A nanobody against a pyruvate/ketoisovalerate oxidoreductase domain

Our target is a pyruvate/ketoisovalerate oxidoreductase catalytic domain-containing protein from the Bacteroidota/Chlorobiota group: MNQNMKILVAGVGGQGIVYLTNILVEAAILSDIPVSVSEIHGLSQRGGVVTSGIGLGKHNTGFIGKANVDLLFGLEPLETQRCITHLHKNSSVIFGNYKIAPYVVNAEMAVYPDMSVLATYLGEQCNEVVYIDEYPSDIDAVLYNVFLLGRATHMKMFPFSSAIIVTAIRNTVLEYHLEKTLAVFHRGVNYKAEFQSV

Our starting binder is this nanobody: QVQLVESGGGSAQPGGSLRLSCAVSGSGFTINRMGWFRQAPGKQRELVARIYSDDGRINYADSVKGRFTISRDNGWNTVYLQSNSLKPEDSAVYYCNVQVKDLADDIIDYYWGQGTQVTVSS

Computed backbone of the complex, before any changes:
């Protein structure tokens, strides 16, 4: 129960990095697990926080270093690739194919990975990889973070039950948005990859 | 260093009131949110009320809405829970919880009080 674990949430501004972090922190609080967070802002300052490191367990800070991330939530493919040095062979990764073009200057300096190559590489280098090639078209992009969270509840490394995450959502999400957020979370929990052509 | 001191617990009759307080002391941090959780024997810990520093938003558990009021003293870093119309099912250990951000390294940490017992007679 009090096992030390480091979670990294990475993406770009506007993808709800802090929002997902708050849900995970609340889940830790409800589970009586010590938690610490470190927020890292992008150099361009577009949209604020671009990574959030979450340390679960006693004396485990949110600082992110080489090969010390146990679970990576990759909200944006290029940012996911940039986190590879933080992973180790026992790491787990969940990420999706939703690209938010970097600022004009950065787009010329960086090339998006071939997603199948990246997923294959991570599968060879890490313990478990869950890759979402295409999100359901009826889900608002601002909620893709919550969809990924629903998928993550099936991962071996994921430390919280779906029931705890539901309570965490109820405790942290504005009442006006709650029903839609829970619906998307459950879509992630129940997602079947074989049929998304509607 | 962050220290939390809780007070105001105790016994009450049904329909009575208690005022819980939690004083946060220390330096080198800002407080992002403050709140109260409770846990009865054999039950899971639950949120009672929370107040956010940035926009003043307040969240109450459904079981306490209209009966409990959370407030804070901005100048003294103290959070209060005014617990009115108390019921036997409100009996629990109440824990103060705060989220702070360290000014030197921007690490966000979560601190708990020691807990204060609230007992409502049947």
């Amino acid at each position: 129960m009090n096992q030390n674990m480091k979670i990294l949430v990475a993406g770009v501004g506007g993808q709800g990095i802090v929002y997902l972090t708050n849900i995970l922190v609340e889940a830790a609080i409800l589970s009586d697990i010590p938690v610490s967070v470190s927020e890292i802002h992008g150099l361009s300052q577009r949209g604020g926080v671009v990574t959030s490191g979450i340390g679960l367990g006693k004396h485990n800070t949110g600082f992110i270093g080489k090969a010390n991330v146990d679970l990576l939530f990759g909200l944006e493919p290029l940012e996911t690739q940039r986190c590879i040095t933080h992973l180790h062979k026992n790491s787990s990764v969940i990420f999706g194919n939703y690209k938010i073009a970097p600022y004009v200057v950065n787009a010329e300096m960086a090339v998006y990975p071939d997603m199948s190559v990246l997923a294959t590489y991570l599968g060879e280098q890490c313990n478990e990889v869950v890759y979402i090639d295409e999100y359901p078209s009826d889900i608002d992009a601002v909620l893709y973070n919550v969809f990924l969270l629903g998928r993550a509840t099936h991962m071996k490394m994921f430390p919280f039950s779906s029931a705890i995450i539901v309570t965490a959502i109820r405790n942290t999400v504005l009442e006006y948005h709650l029903e839609k957020t829970l619906a998307v979370f459950h879509r992630g929990v129940n997602y079947k990859a074989e049929f998304q052509s509607v | 260093q962050v220290q939390l001191v809780e007070s105001g617990g105790g016994s009450a009759q049904p329909g009575g009131s208690l005022r819980l307080s939690c004083a946060v002391s220390g330096s080198g941090f800002t407080i992002n949110r403050m709140g109260w959780f409770r846990q009865a024997p054999g039950k899971q810990r639950e949120l009672v009320a929370r107040i956010y520093s940035d926009d003043g938003r307040i969240n109450y558990a459904d079981s306490v809405k209209g009966r409990f009021t959370i407030s804070r003293d901005n100048g003294w870093n103290t959070v209060y829970l005014q617990s009115n119309s108390l019921k036997p099912e409100d009996s629990a250990v109440y824990y103060c919880n705060v989220q702070v951000k360290d000014l030197a390294d921007d690490i966000i940490d979560y601190y708990w009080g020691q807990g204060t017992q609230v007992t409502v007679s049947s």

We number residues sequentially along each chain, without an antibody numbering scheme. The site spans a target helix carrying Val25, Glu26 and Ile29, a loop with Asp32, a strand from Val35 to Glu39, and a second helix with Asn171. The nanobody lays CDR3 along the strand, while CDR2 and the framework meet the helices and loop. Every structure and every change in binding here is computed, and none is measured.

1. We begin with Arg33Lys + Arg50Asn. The binder's Arg33, in CDR1, has no steady target contact, while Arg50, in CDR2, forms a salt bridge with the target's Glu26. Under these mutations, predicted affinity goes down sharply. No reliable pose emerges. Neutral asparagine cannot form that salt bridge, a plausible cause, though we cannot separate the two changes.

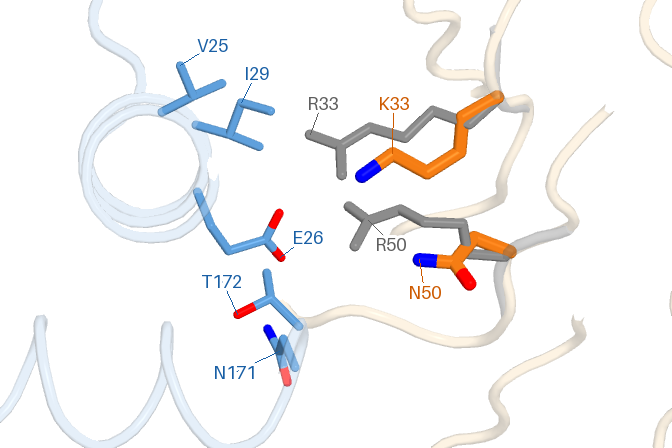
Arg33Lys + Arg50Asn laid onto the earlier pose near the target's Glu26 and Asn171, with old side chains gray, new ones orange and target residues blue. These views use one predicted model apiece and draw its polar contacts as dashes; some don't hold up in repeat predictions, and the text doesn't count them.

2. Asp109Gly changes a CDR3 residue that hydrogen-bonds to the target's Ser36. The prediction is weakened binding relative to the running best, still our starting design. The nanobody's placement becomes uncertain. Glycine leaves no side chain to meet Ser36, and its flexibility may loosen this stretch of CDR3.

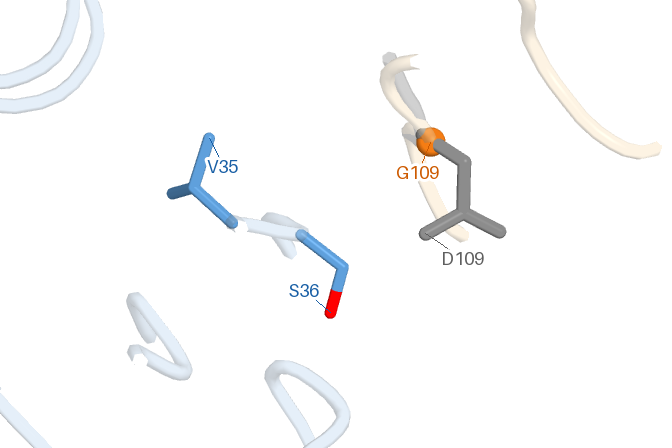
Asp109Gly beside the target's Val35 and Ser36.

3. Arg33Phe + Asp105Trp alters CDR1 and CDR3, at two residues without steady target contacts. This variant's affinity probably sinks far below the running best. It finds no convincing pose, and the earlier contacts do not tell us why.

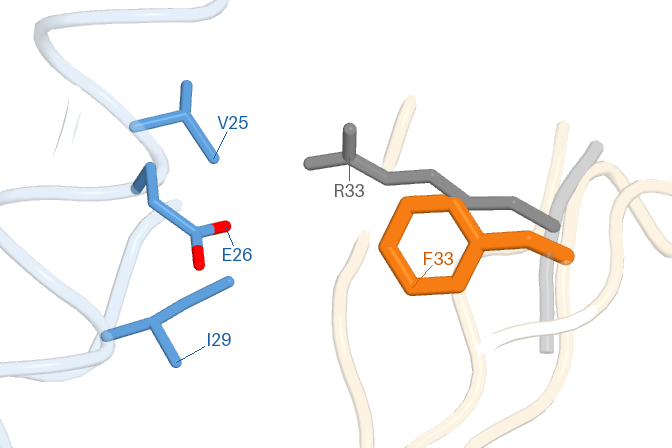
Arg33Phe with the target's Val25, Glu26 and Ile29.

4. Asn32Gln + Asp105Thr also changes a CDR1 and a CDR3 residue, neither steadily touching the target. With both in place, predicted binding is stronger, and this becomes the running best. Neither new side chain makes a lasting contact, so the interface offers no explanation, and we cannot credit either alone.

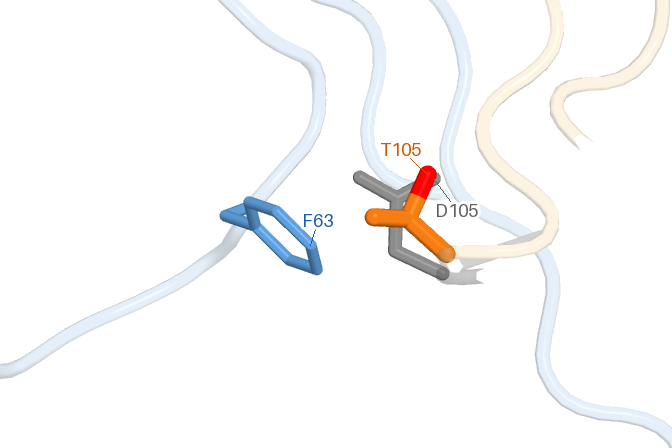
Asp105Thr with the target's Phe63.

5. Ile108Val shortens a CDR3 residue that packs against the target's Val37 and shares a backbone hydrogen bond with it. Under this mutation, modelled affinity drops steeply. Valine keeps the backbone bond but loses the packing. It is just one carbon smaller, which suggests that the fit beside this strand is exacting.

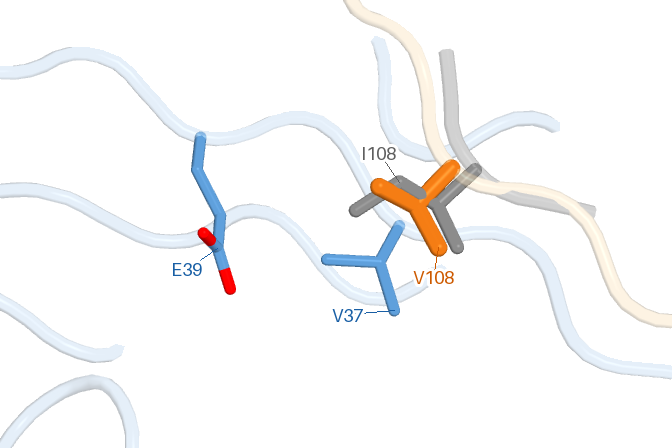
Ile108Val beside the target's Val37 and Glu39.

6. In Arg50Leu + Ile107Tyr, we replace the arginine paired with the target's Glu26 and a CDR3 isoleucine that grazes its Ser36 and Val37. The computed verdict is greatly weakened binding relative to the running best. The complex has no dependable arrangement. Leucine offers Glu26 no countercharge, and tyrosine may crowd the strand; either could be responsible.

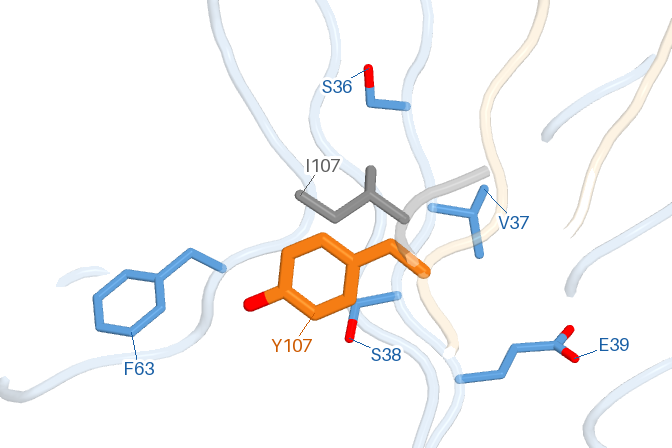
Ile107Tyr near the target's Ser36 to Glu39 and Phe63.

7. Asp109Arg reverses the charge of the binder residue hydrogen-bonded to the target's Ser36. This variant's affinity probably falls well below the running best. We get no trustworthy pose. A long, positively charged side chain may be hard to accommodate against this part of the strand.

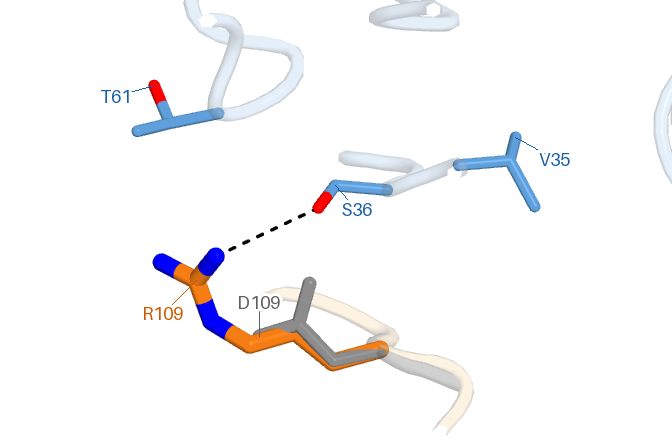
Asp109Arg with the target's Val35, Ser36 and Thr61.

8. Asp109Tyr + Tyr110Leu changes CDR3 neighbors: the aspartate bonds to the target's Ser36, and the tyrosine rests on its Val25, Ile29 and Val35. With this pair in place, binding is expected to be much weaker than for the running best. The docking is unresolved. Leucine may cover that hydrophobic patch less well than a broad ring, but the change at 109 could also contribute.

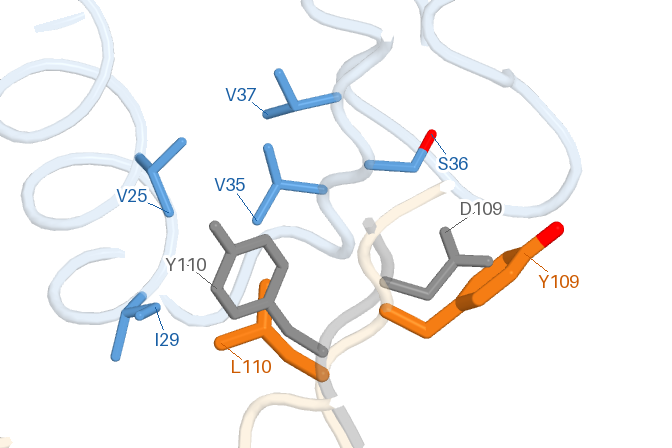
Asp109Tyr + Tyr110Leu with the target's Val25, Ile29 and Val35 to Val37.

9. Ile107Pro + Ile108Leu replaces the binder's light contact with the target's Ser36 and Val37, and the residue that packs and backbone-bonds to Val37. Under these mutations, predicted affinity goes down heavily. No clear binding mode remains. Proline restricts the backbone and leucine branches differently from isoleucine, so either might disturb the pairing with the strand.

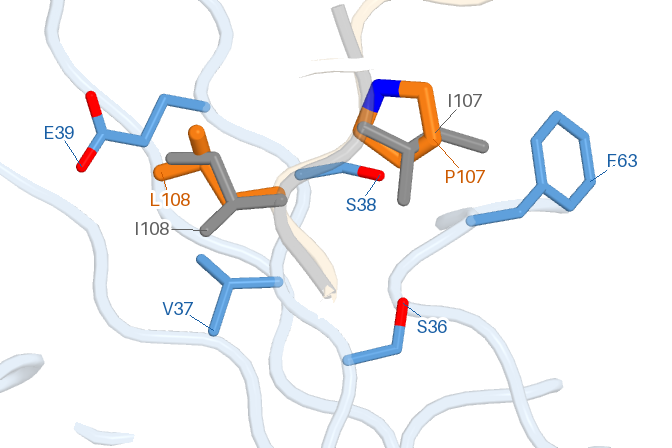
Ile107Pro + Ile108Leu near the target's Ser36 to Glu39 and Phe63.

10. Asn97Phe + Asp109Phe puts two rings into CDR3, where Asn97 brushes the target's Ile29 and Asp109 hydrogen-bonds to its Ser36. The model calls binding improved, and we carry both forward in the running best. Phe109 packs on Ser36, while Phe97 has no steady target contact. The binder's Phe37 and Arg45 now pack on the target's Leu30, and its Tyr110 gives up Ile29 but gains a backbone hydrogen bond with Val35. So the aspartate's bond is dispensable here. The pair may seat CDR3 better along the strand, though neither mutation is tested alone.

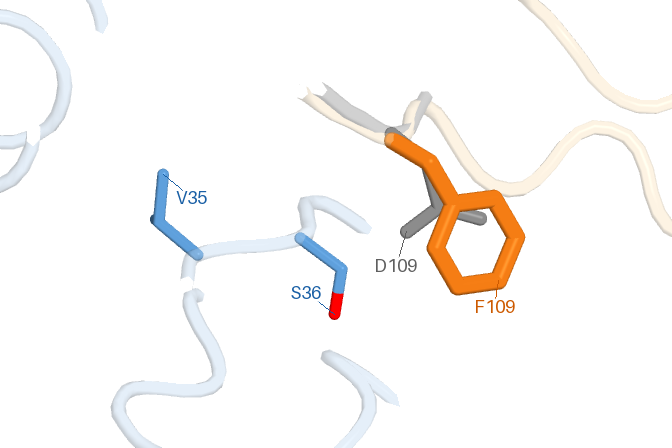
Asp109Phe beside the target's Val35 and Ser36.

11. Next is Asn59Ile + Tyr110Leu. Asn59, in CDR2, hydrogen-bonds to the backbone of the target's Asn171; Tyr110 packs on its Val25 and Val35 and backbone-bonds to Val35. This variant's affinity probably lands far below the running best. Its position on the target is uncertain. Isoleucine's side chain cannot hydrogen-bond and leucine lacks the ring, so two anchors may be weakened at once.

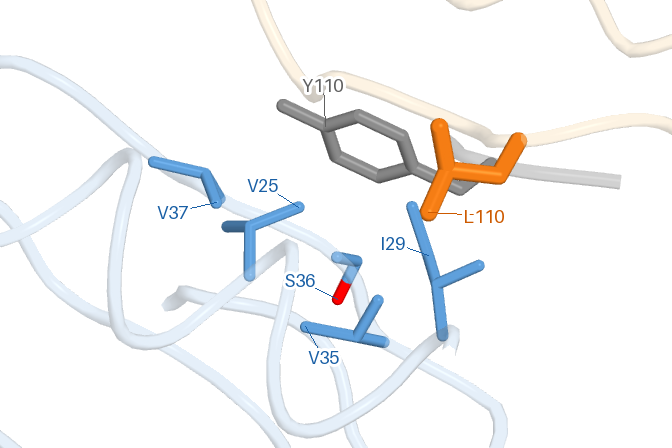
Tyr110Leu with the target's Val25, Ile29 and Val35 to Val37.

12. Ile108Tyr enlarges the binder residue that packs and backbone-bonds to the target's Val37. With it in place, computed binding is much weaker than for the running best. Tyrosine keeps the backbone bond and packs on Glu39 instead, and the binder's Arg33 gains a hydrogen bond to the target's Asn22. But Tyr110 loses its backbone bond to Val35, and the framework's Trp112 loses its hydrogen bond and packing with the target's Asp32. The larger ring seems to shift the binder, costing more than the new contacts repay.

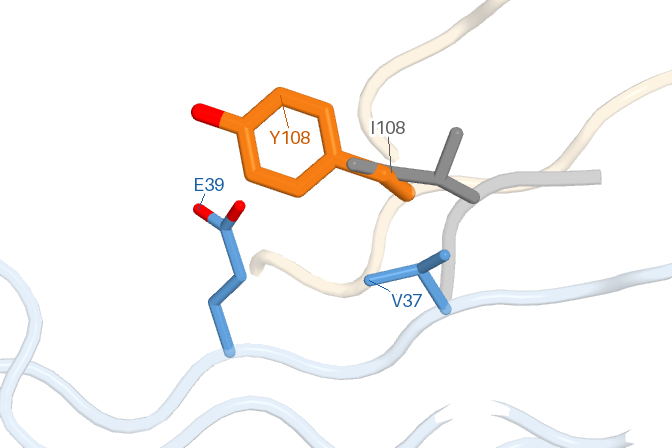
Ile108Tyr beside the target's Val37 and Glu39.

13. Tyr52Arg changes a CDR2 residue with no steady target contact. Under this mutation, predicted affinity goes up, giving us a new running best. The arginine makes no lasting contact either, so the contacts leave this gain unexplained.

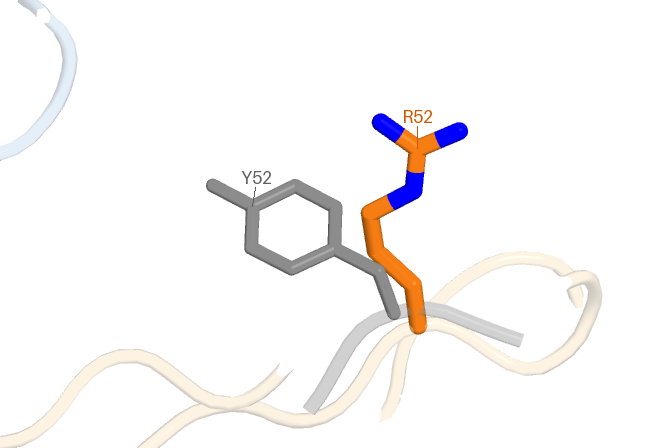
Tyr52Arg, with no target residue close enough to be drawn.

14. Tyr110Asn replaces the binder's ring lying on the target's Val25, Val35 and Ser36, at the residue that backbone-bonds to Val35. Binding is forecast to weaken greatly relative to the running best. No stable placement is found. This mutation isolates position 110, and a small polar side chain presumably cannot cover the two valines as tyrosine does.

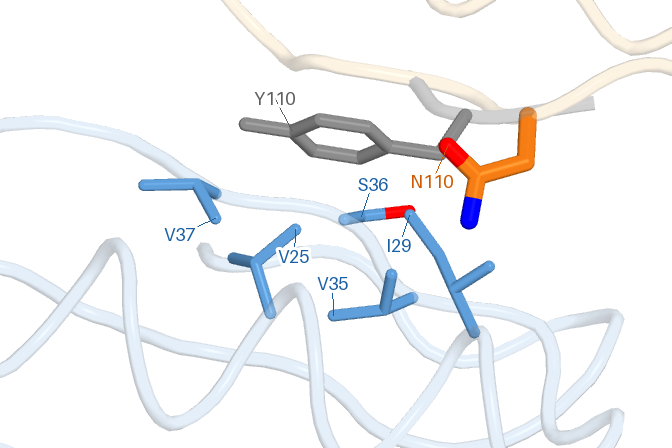
Tyr110Asn with the target's Val25, Ile29 and Val35 to Val37.

15. Arg50Trp + Tyr110Met replaces the binder's salt bridge partner for Glu26 and its ring against Val25, Val35 and Ser36. This variant's affinity probably sinks far below the running best. The model cannot place it with confidence. Tryptophan is uncharged, and methionine is hydrophobic but narrow and flexible, so both changes may hurt.

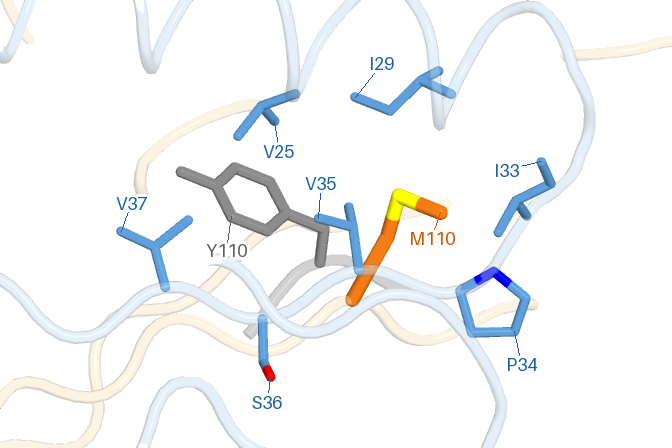
Tyr110Met with the target's Val25, Ile29 and Ile33 to Val37.

The overall best is design 13, carrying Asn32Gln + Tyr52Arg + Asn97Phe + Asp105Thr + Asp109Phe. It is predicted to bind far better than the start, with a confidently modelled interface.

Here is its sequence: QVQLVESGGGSAQPGGSLRLSCAVSGSGFTIQRMGWFRQAPGKQRELVARIRSDDGRINYADSVKGRFTISRDNGWNTVYLQSNSLKPEDSAVYYCFVQVKDLATDIIFYYWGQGTQVTVSS

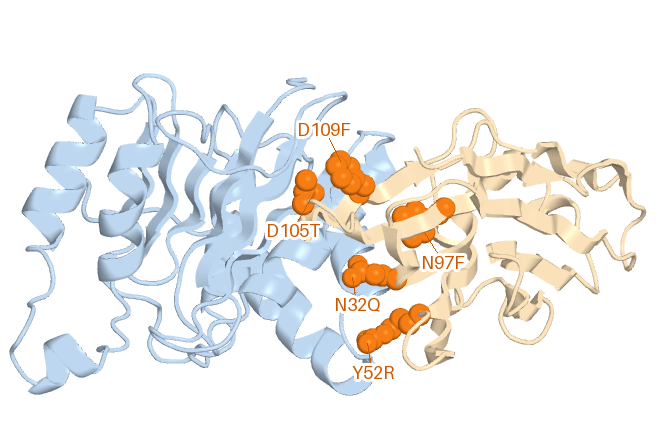
The final complex, with the target pale blue, the binder pale orange and side chains that differ from the start as orange spheres.

So what does this target want? The predictions favor a CDR3 that pairs with its strand, through backbone bonds from binder positions 108 and 110 to Val37 and Val35. They favor isoleucine at 108, tyrosine at 110 over the target's valines, and phenylalanine at 109 against Ser36, tested only together with Phe97.

In CDR2, they favor keeping positively charged Arg50 opposite Glu26 and polar Asn59 at the backbone of Asn171, although neither is mutated alone. The framework completes the modelled interface: Phe37 on the target's Ile29 and Leu30, Gln44 on Leu30 and Ile164, Leu47 on Asn171, and Arg45 and Trp112 bonding to Asp32. The binder's Gln32, Arg52 and Thr105 accompany predicted gains without steady contacts.

Finally, the predictions argue against shrinking or enlarging the side chain at 108, putting glycine or arginine at 109, and giving up the ring at 110.